# Fitting a helical minibinder to a YokE-like PH domain

A site that mixes loop and helix poses two chemical problems at once. Its oily side chains offer surface to bury, but the backbone and charged groups beside them need new partners if they are taken out of water. The bacterial YokE-like PH domain-containing protein presented such a site to a 70-residue minibinder. All structures and binding effects described here were computed, and none was measured.

Target sequence: MSNCSVCSVKLKFMNTPTFGAGKLNDGSVICTSCYKKINKINPSIAFKLKKHSLTDIQNLLQEKEETDSSINEKLYEIKAEIKSLNLSNVSTFFGRKEINELPQILAENEKIDHIIQGTYNNGNGILVSTNRRLVFIDKGMIYGLKVEDFPLEKISSIQYETGLILGKVKIHTSGNIASIDNVEKASSRIFAEFVRNKLSKPKEPIAQNSQEPNVLEQIEKLGKLKDSGILTEAEFSEQKAKLLEKL

Starting binder sequence: SVEELLKRVDRLYDRAIKYLDFPNDDARDTLKFNFDFFKKQIRANAGSPAFIKLAEGIYDGYFKEFIEEL

Here is the predicted structure of the unmutated complex.
């Protein structure tokens, strides 16, 4: 018996697609487990598997693996970022399904500075504060993912209300009020005060400066490239002048 | 007959799920996928005696493999 061309598992009747459904354009055969993976990624390719080469299939699977690996690396970084915030009982957030969605919701340079749990529009989820927005994330077992975005520049005010044990966070936008209910009492106050303070600060172009190497570091790199012979003196001088205009 | 073949396929699937060792849920789901596909093809081609003879040969292969895996 031959082996699966993708995963090398020994082919048997019970693990091989019947009636030739697992055969590629060169006669290569894949097992049912690999066939299912392809079908989940792109059903049209799986349906017409005979029209595709082993290289086509390997590229499809490699692209998926690289995407998944990148998401997992970003998730690890996000969890470390949340842990560094020193929020009380931070471990309760890592059990929430919504945390696993953050790599795909947050922008590349978006940093989390606060997080709370609560209820919004009858959904239980997390409200995340970043350098760009507040975002409420609710992932249901059946209906999937709900994401609502409140860009900081569109928030007119933020308020909290406290009862005996629980509180609310109210986000005011033009013509609308969003209420995140059932928030832990102290968390509602701390979050609202933190965000209010953030909204009242003078605008600094921090995102423009904090995410890129500073001009002096860039000029130093250019100098090293010139000294190594990779750049000419004219090229160095032109680029240095451009960088100095940014100061 | 086609109906009798489908009954034999169902019984073999039930025995395989009950008696075989599966290393994980994916292996169990893979077996279900293949048996569901096999039954679907049998039903779709019930009017072809040549196809049903081919399907009986595939069933015999499944049965022999079940015995070997015990």
């Amino acid at each position: 018996m031959s082996n699966c061309s993708v995963c090398s598992v020994k082919l048997k009747f019970m693990n091989t697609p019947t009636f030739g459904a697992g055969k590629l354009n060169d006669g290569s055969v894949i097992c049912t487990s690999c066939y299912k993976k392809i079908n989940k990624i792109n059903p049209s390719i799986a349906f017409k598997l005979k029209k595709h080469s082993l290289t086509d299939i390997q590229n499809l699977l490699q692209e998926k693996e690289e995407t998944d690996s990148s998401i997992n690396e970003k998730l690890y970084e996000i969890k470390a970022e949340i842990k560094s915030l020193n929020l009380s009982n931070v471990s309760t957030f890592f059990g929430r399904k919504e945390i696993n969605e953050l790599p795909q919701i947050l922008a590349e340079n978006e940093k989390i500075d606060h997080i709370i749990q609560g209820t919004y529009n009858n959904g239980n989820g997390i409200l995340v504060s970043t350098n760009r927005r507040l975002v409420f994330i609710d992932k249901g077992m059946i209906y999937g993912l709900k994401v609502e975005d409140f860009p900081l520049e569109k928030i007119s005010s933020i308020q909290y209300e406290t009862g005996l044990i629980l509180g609310k966070v109210k986000i005011h936008t033009s013509g609308n009020i969003a209420s995140i209910d059932n928030v832990e009492k102290a968390s509602s106050r701390i979050f609202a005060e933190f965000v209010r303070n953030k909204l009242s600060k003078p605008k600094e172009p921090i995102a423009q400066n904090s995410q890129e190497p500073n001009v002096l570091e860039q000029i130093e790199k250019l100098g090293k490239l010139k000294d190594s012979g990779i750049l000419t003196e004219a090229e160095f001088s032109e680029q240095k002048a451009k960088l100095l205009e940014k100061l | 007959s086609v109906e009798e073949l489908l009954k034999r396929v169902d019984r073999l699937y039930d025995r395989a799920i009950k008696y075989l060792d599966f290393p994980n849920d994916d292996a169990r789901d893979t077996l279900k996928f293949n048996f569901d596909f096999f039954k679907k093809q049998i039903r779709a081609n019930a009017g072809s005696p040549a196809f049903i003879k081919l399907a009986e040969g595939i069933y015999d292969g499944y049965f022999k493999e079940f015995i070997e895996e015990l």

The site comprised a target loop running from K12 to A21 and a helix carrying T32, S33, Y35 and K36. The binder's second helix lay against both, while its third helix met the loop. Each mutant was made from, and compared with, the best design so far, called the baseline.

## Contacts across the loop and helix

Predicted binding to the target was preserved under E69Q. Binder E69 had formed a salt bridge with target K12, whereas the neutral glutamine only grazed target K12 and M14. The charge pair apparently contributed little, as is common where water competes for both partners. The starting design remained the baseline.

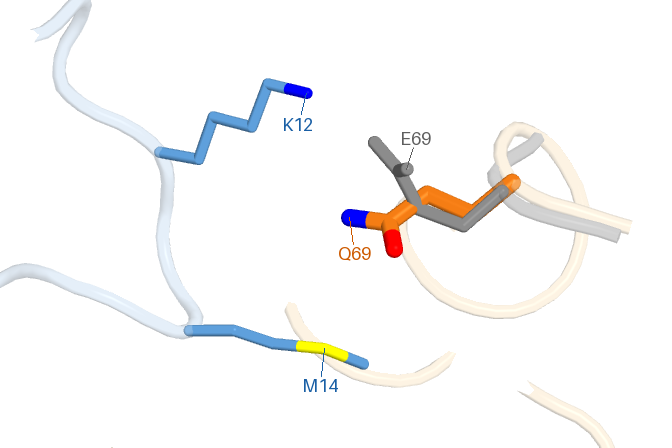
Binder E69Q beside target K12 and M14, with the old side chain gray, the new one orange and target residues blue. Dashes in these pictures mark polar contacts in a single prediction; only those that persist from model to model count as bonds in the text.

F33Q and Y62L, placed together in the baseline, seemed strongly unfavorable to modelled binding. Binder F33 had rested on target T32, Y35 and K36, and binder Y62 on target F13 and M14. The mutant could not be positioned reliably and was dropped. Removing two rings plausibly weakened packing at both parts of the site, but neither replacement could be blamed individually.

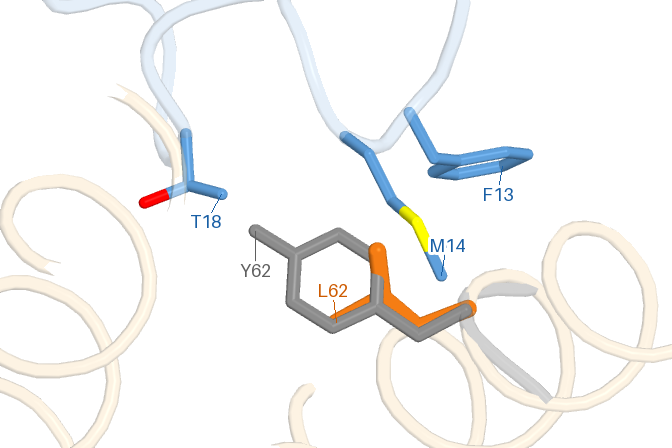
Binder Y62L laid onto the earlier design's pose, with target F13, M14 and T18.

For L31K with F33W, the prediction was essentially no effect. Binder W33 covered the same target T32, Y35 and K36 as the phenylalanine, while K31 kept only a trace of the leucine's contact with target M14. Binder F35 and Y62 gained packing on target M14 and T18, respectively, and binder D26 lost its salt bridge to target K36. A larger aromatic thus appeared to fit at position 33, although gains and losses may have cancelled. Neither replacement was kept.

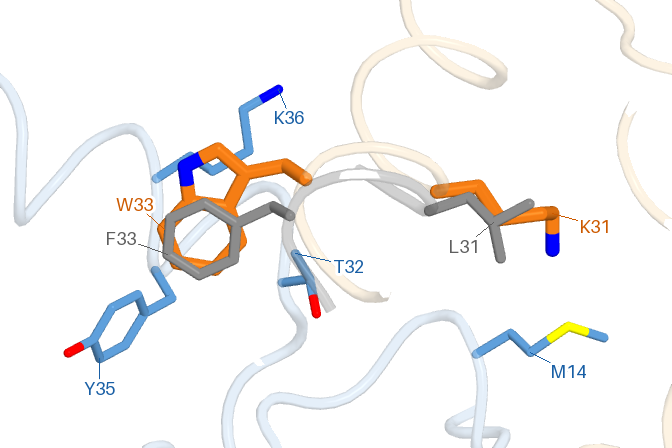
Binder F33W and L31K with target M14, T32, Y35 and K36.

## The loop's rings and backbone

Computed binding improved under L54E, and this mutant became the baseline. Binder position 54 lay against target F19 both before and after, and binder F38 gained contact with target T18. Glutamate's two methylene groups can lean on a ring while its charge stays in water, which may have suited this position. The contacts alone did not settle the cause of the gain.

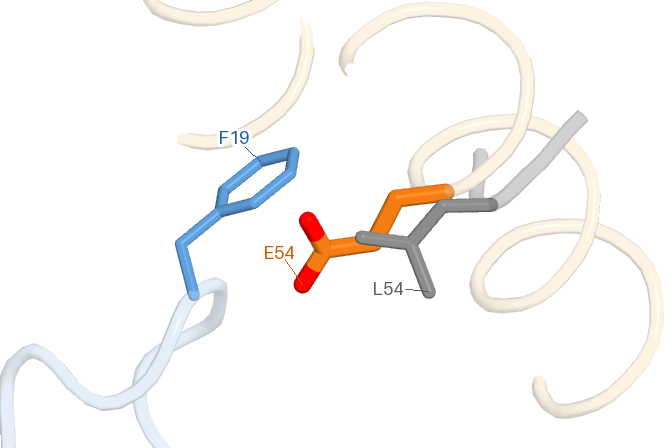
Binder L54E beside target F19.

E65W appeared highly unfavorable to predicted binding and was rejected. Binder E65 had packed along target K12, F13 and M14 and hydrogen-bonded to the backbone of the latter two. With tryptophan, no dependable bound arrangement emerged. A carboxylate can accept hydrogen bonds from neighboring backbone NH groups, a role that a bulky indole presumably could not fill.

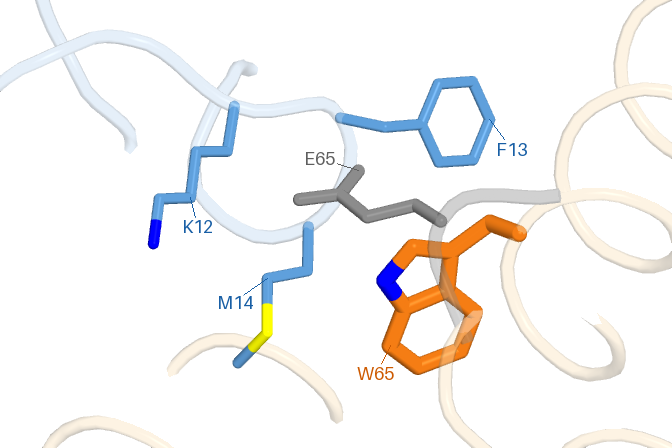
Binder E65W with target K12, F13 and M14.

The forecast for F51W was also strongly unfavorable. Binder F51 had been one of several side chains surrounding target F19, and enlarging it left the binder without a convincing placement. The extra bulk may have crowded that cluster, even though the side chain remained aromatic. The baseline kept F51.

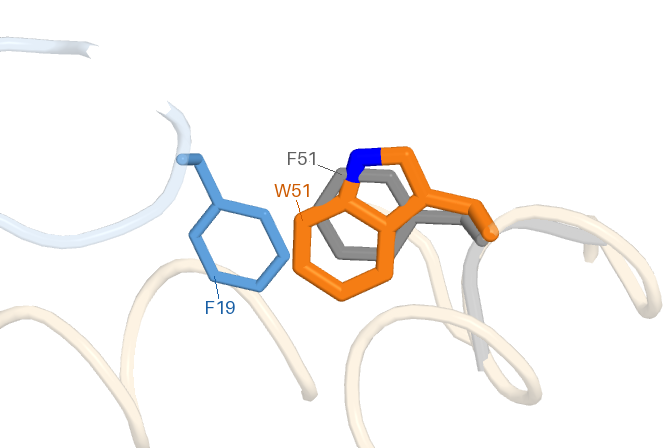
Binder F51W overlaid on the earlier design's pose, beside target F19.

Modelled binding was severely impaired under N34D, which was discarded. Binder N34 had hydrogen-bonded to the backbone of target M14 and T16, and had both bonded to and packed against target T32. The mutant gave no trustworthy complex. Aspartate has nearly the same shape as asparagine but lacks its side-chain donor, so it probably broke this network while forcing a charge near backbone carbonyls.

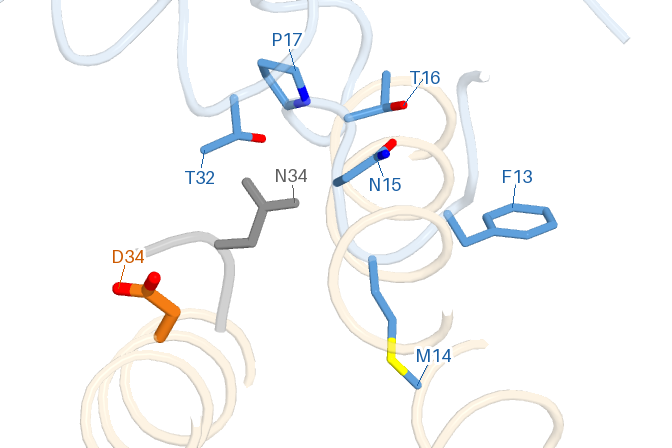
Binder N34D laid onto the earlier design's pose, with target F13 through P17 and T32.

Introduced into the baseline, F38P looked very damaging to predicted binding. Binder F38 had covered target T18 and F19, but the proline mutant's position on the target was uncertain. Proline removes the ring and also lacks the backbone NH that a helix normally uses, so lost packing and a distorted second helix were both possible causes. It was not carried forward.

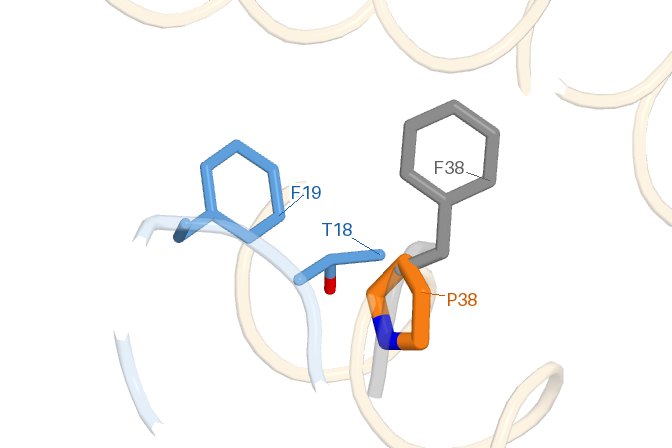
Binder F38P with target T18 and F19.

Y62M was computed to be favorable and joined L54E in the baseline. Binder Y62 had by then been touching target F13, M14 and T18, and methionine retained the first two. Elsewhere, binder Q41 gained hydrogen bonds to the backbone and side chain of target T18, and binder F35 gained packing on target M14 as binder E65 lost it. The slimmer, flexible side chain may have let the loop settle more closely against the second helix.

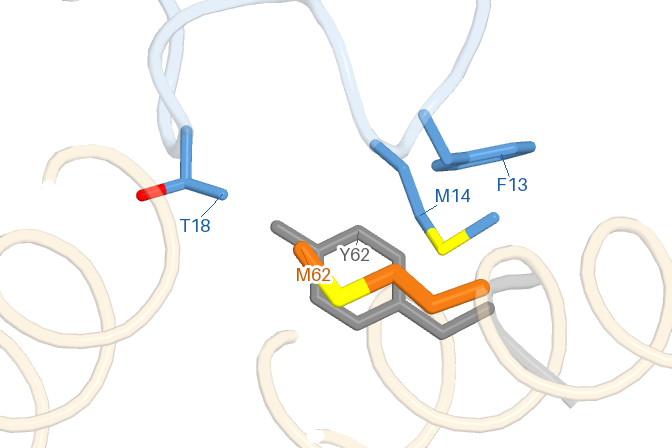
Binder Y62M with target F13, M14 and T18.

## Around target T18 and F19

Expected binding was impaired under F38I, so the baseline stood. Isoleucine still reached target F19 but no longer T18, and binder Q41 also lost its hydrogen bonds and packing with that threonine. New contacts from binder T30 to target K36, and from binder N34 to the target F13 backbone, did not compensate. Being hydrophobic was apparently insufficient here without the reach of the flat ring.

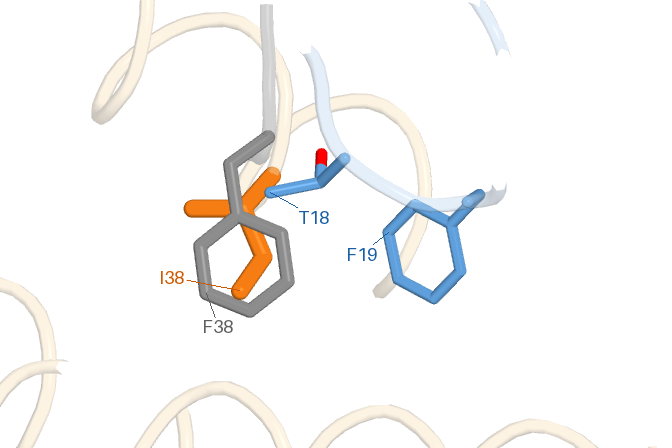
Binder F38I with target T18 and F19.

Together, D26E and Q41F seemed unfavorable to computed binding and were set aside. Binder E26 maintained the salt bridge to target K36. Binder F41 stayed against target F19 but gave up all of the glutamine's contacts with target T18, while binder N34 gained a bond to the target F13 backbone. Position 41 was the likelier source of the decline, though neither replacement was tested alone.

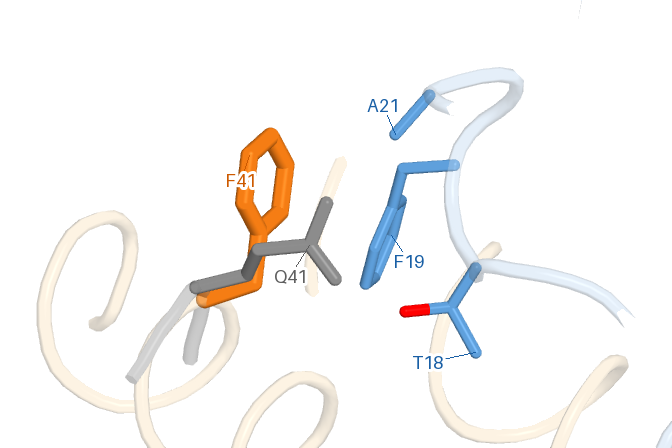
Binder Q41F with target T18, F19 and A21.

F51I had no appreciable predicted effect and was not adopted. Isoleucine met target F19 as phenylalanine had, suggesting that binder position 51 accepted a smaller hydrophobic group more readily than the larger tryptophan. Binder Q41 again lost its hydrogen bonds and packing with target T18, this time without evident cost. That loss alone was therefore an incomplete explanation for the two preceding mutants.

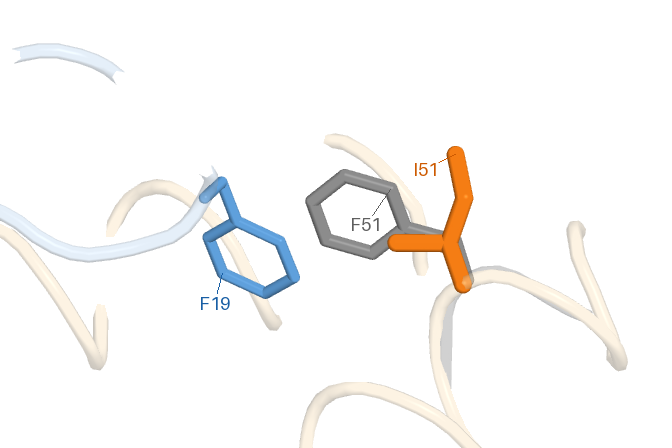
Binder F51I beside target F19.

Predicted binding was greatly impaired under F38E with G61E, and both were rejected. Binder E38 touched target F19 but not T18, while E61 lay against target F13, which glycine had scarcely reached. Binder Q41 lost its hold on target T18, and binder N34 gained the bond to the target F13 backbone. Trading a ring for a partly buried charge at position 38 was a plausible cause, but the new charge at 61 could also have contributed.

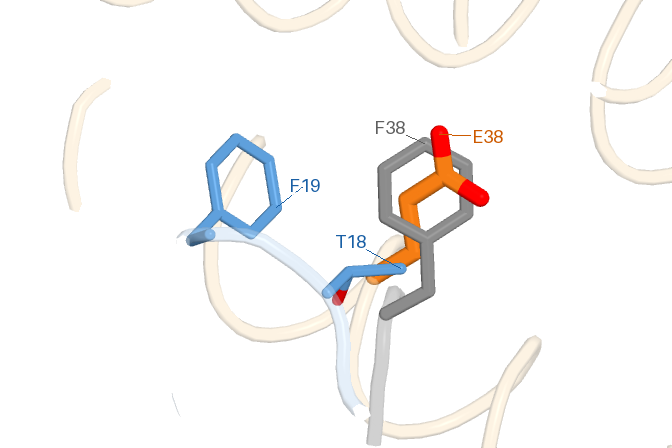
Binder F38E with target T18 and F19.

## From the target helix back along the loop

T30N, when placed in the baseline, appeared unfavorable to modelled binding. Like binder T30, the asparagine contacted target S33 and hydrogen-bonded to target K36, but it no longer packed against target T32. Binder N34 lost its packing there too, and the salt bridge from binder D26 and the backbone bond from binder Q41 disappeared. Although binder L12 reached target M14 and binder N34 bonded to the target F13 backbone, the fit against the target helix seemed looser. Threonine was retained.

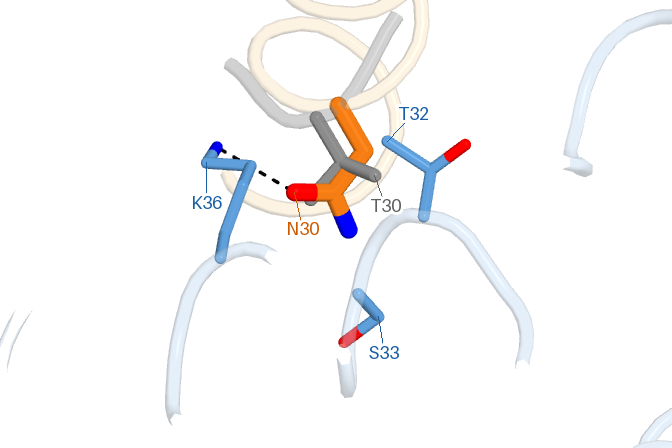
Binder T30N with target T32, S33 and K36.

For E65I, the computed verdict was strongly unfavorable, and the baseline was unchanged. Binder E65 had still been packing on target K12 and F13 and bonding to the backbone of F13 and M14. Isoleucine yielded no reliable docking. Two differently shaped replacements had now fared similarly, pointing to the missing hydrogen-bond acceptors more than to size.

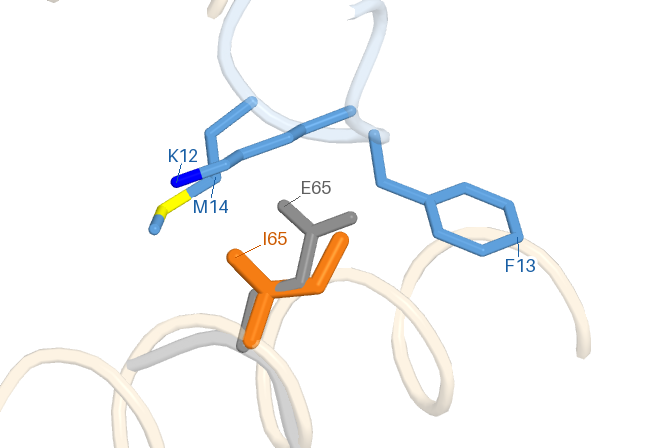
Binder E65I overlaid on the earlier design's pose, with target K12, F13 and M14.

Expected binding was again preserved when E69Q was tried in the updated baseline. The salt bridge to target K12 gave way to faint contact with K12 and M14, and the replacement was not kept. Binder E65 and E69 sat about one helical turn apart, yet the glutamate facing backbone appeared to matter much more than the one paired with a charge.

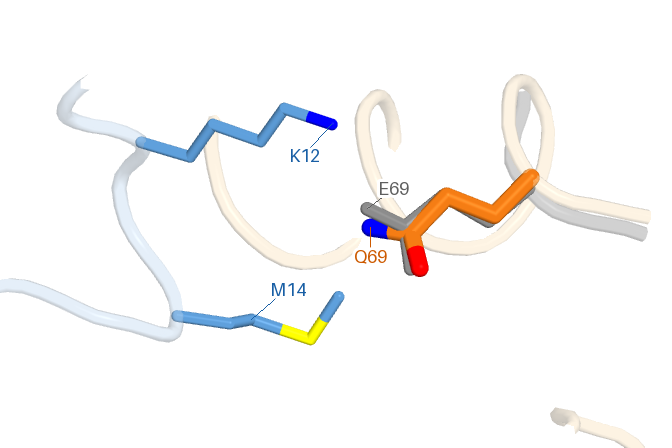
Binder E69Q with target K12 and M14.

G61M and F63W together seemed favorable to predicted binding, and both entered the baseline. Binder M61 packed against target F13 where glycine had offered almost no surface, whereas position 63 had no consistent target contact before or after. Binder N34 gained the bond to the target F13 backbone, and binder I58 lost contact with target T18. Better burial of target F13 was a reasonable explanation, but methionine also favors helices more than glycine does, and W63 might have acted through the binder's own fold. Their contributions could not be separated.

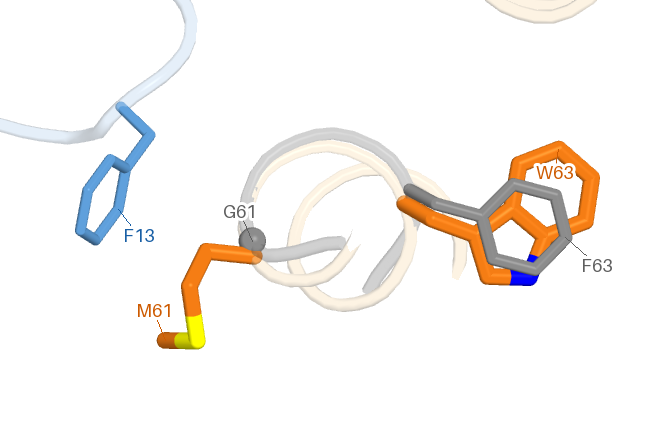
Binder G61M and F63W with target F13.

The prediction for F38S was strongly unfavorable, and F38 stayed. Serine exchanged the ring's packing on target T18 and F19 for a hydrogen bond to T18. Binder T30 gained packing on target K36, but binder N34 lost its bond to target F13, and binder F35 and F37 lost packing on target M14 and Y35, respectively. A small polar contact apparently could not substitute for a broad nonpolar surface.

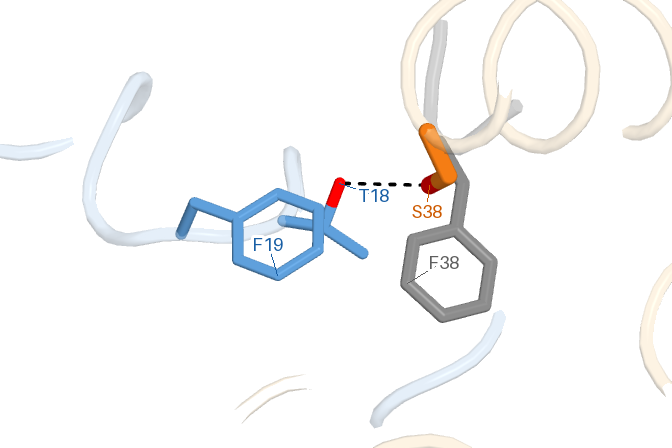
Binder F38S with target T18 and F19.

## The interface as a whole

The best design overall carried L54E, G61M, Y62M and F63W. It was predicted to bind far better than the start, and its interface was modelled with confidence.

Final binder sequence: SVEELLKRVDRLYDRAIKYLDFPNDDARDTLKFNFDFFKKQIRANAGSPAFIKEAEGIYDMMWKEFIEEL

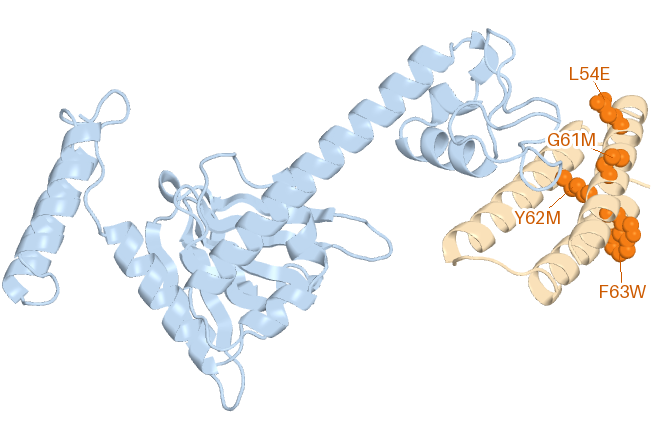
The whole final complex, with the target pale blue, the binder pale orange and side chains that differ from the start as orange spheres.

The predictions favored a binder that gave the target loop's backbone polar partners: an amide able to donate and accept hydrogen bonds at binder position 34, and a glutamate at 65. They also favored covering the loop's rings, with binder F38 over target T18 and F19, phenylalanine or isoleucine at 51, and methionine at 62 against target F13 and M14. Glutamate was preferred to leucine at 54, while support for binder M61 with W63, and for keeping Q41, came only from paired replacements. Against the target helix, threonine suited binder position 30, and either aromatic tried at 33 appeared acceptable.

The predictions argued against aspartate at 34, hydrophobic replacements at 65, tryptophan at 51 and giving up the ring at 38. The salt bridge from position 69 appeared dispensable.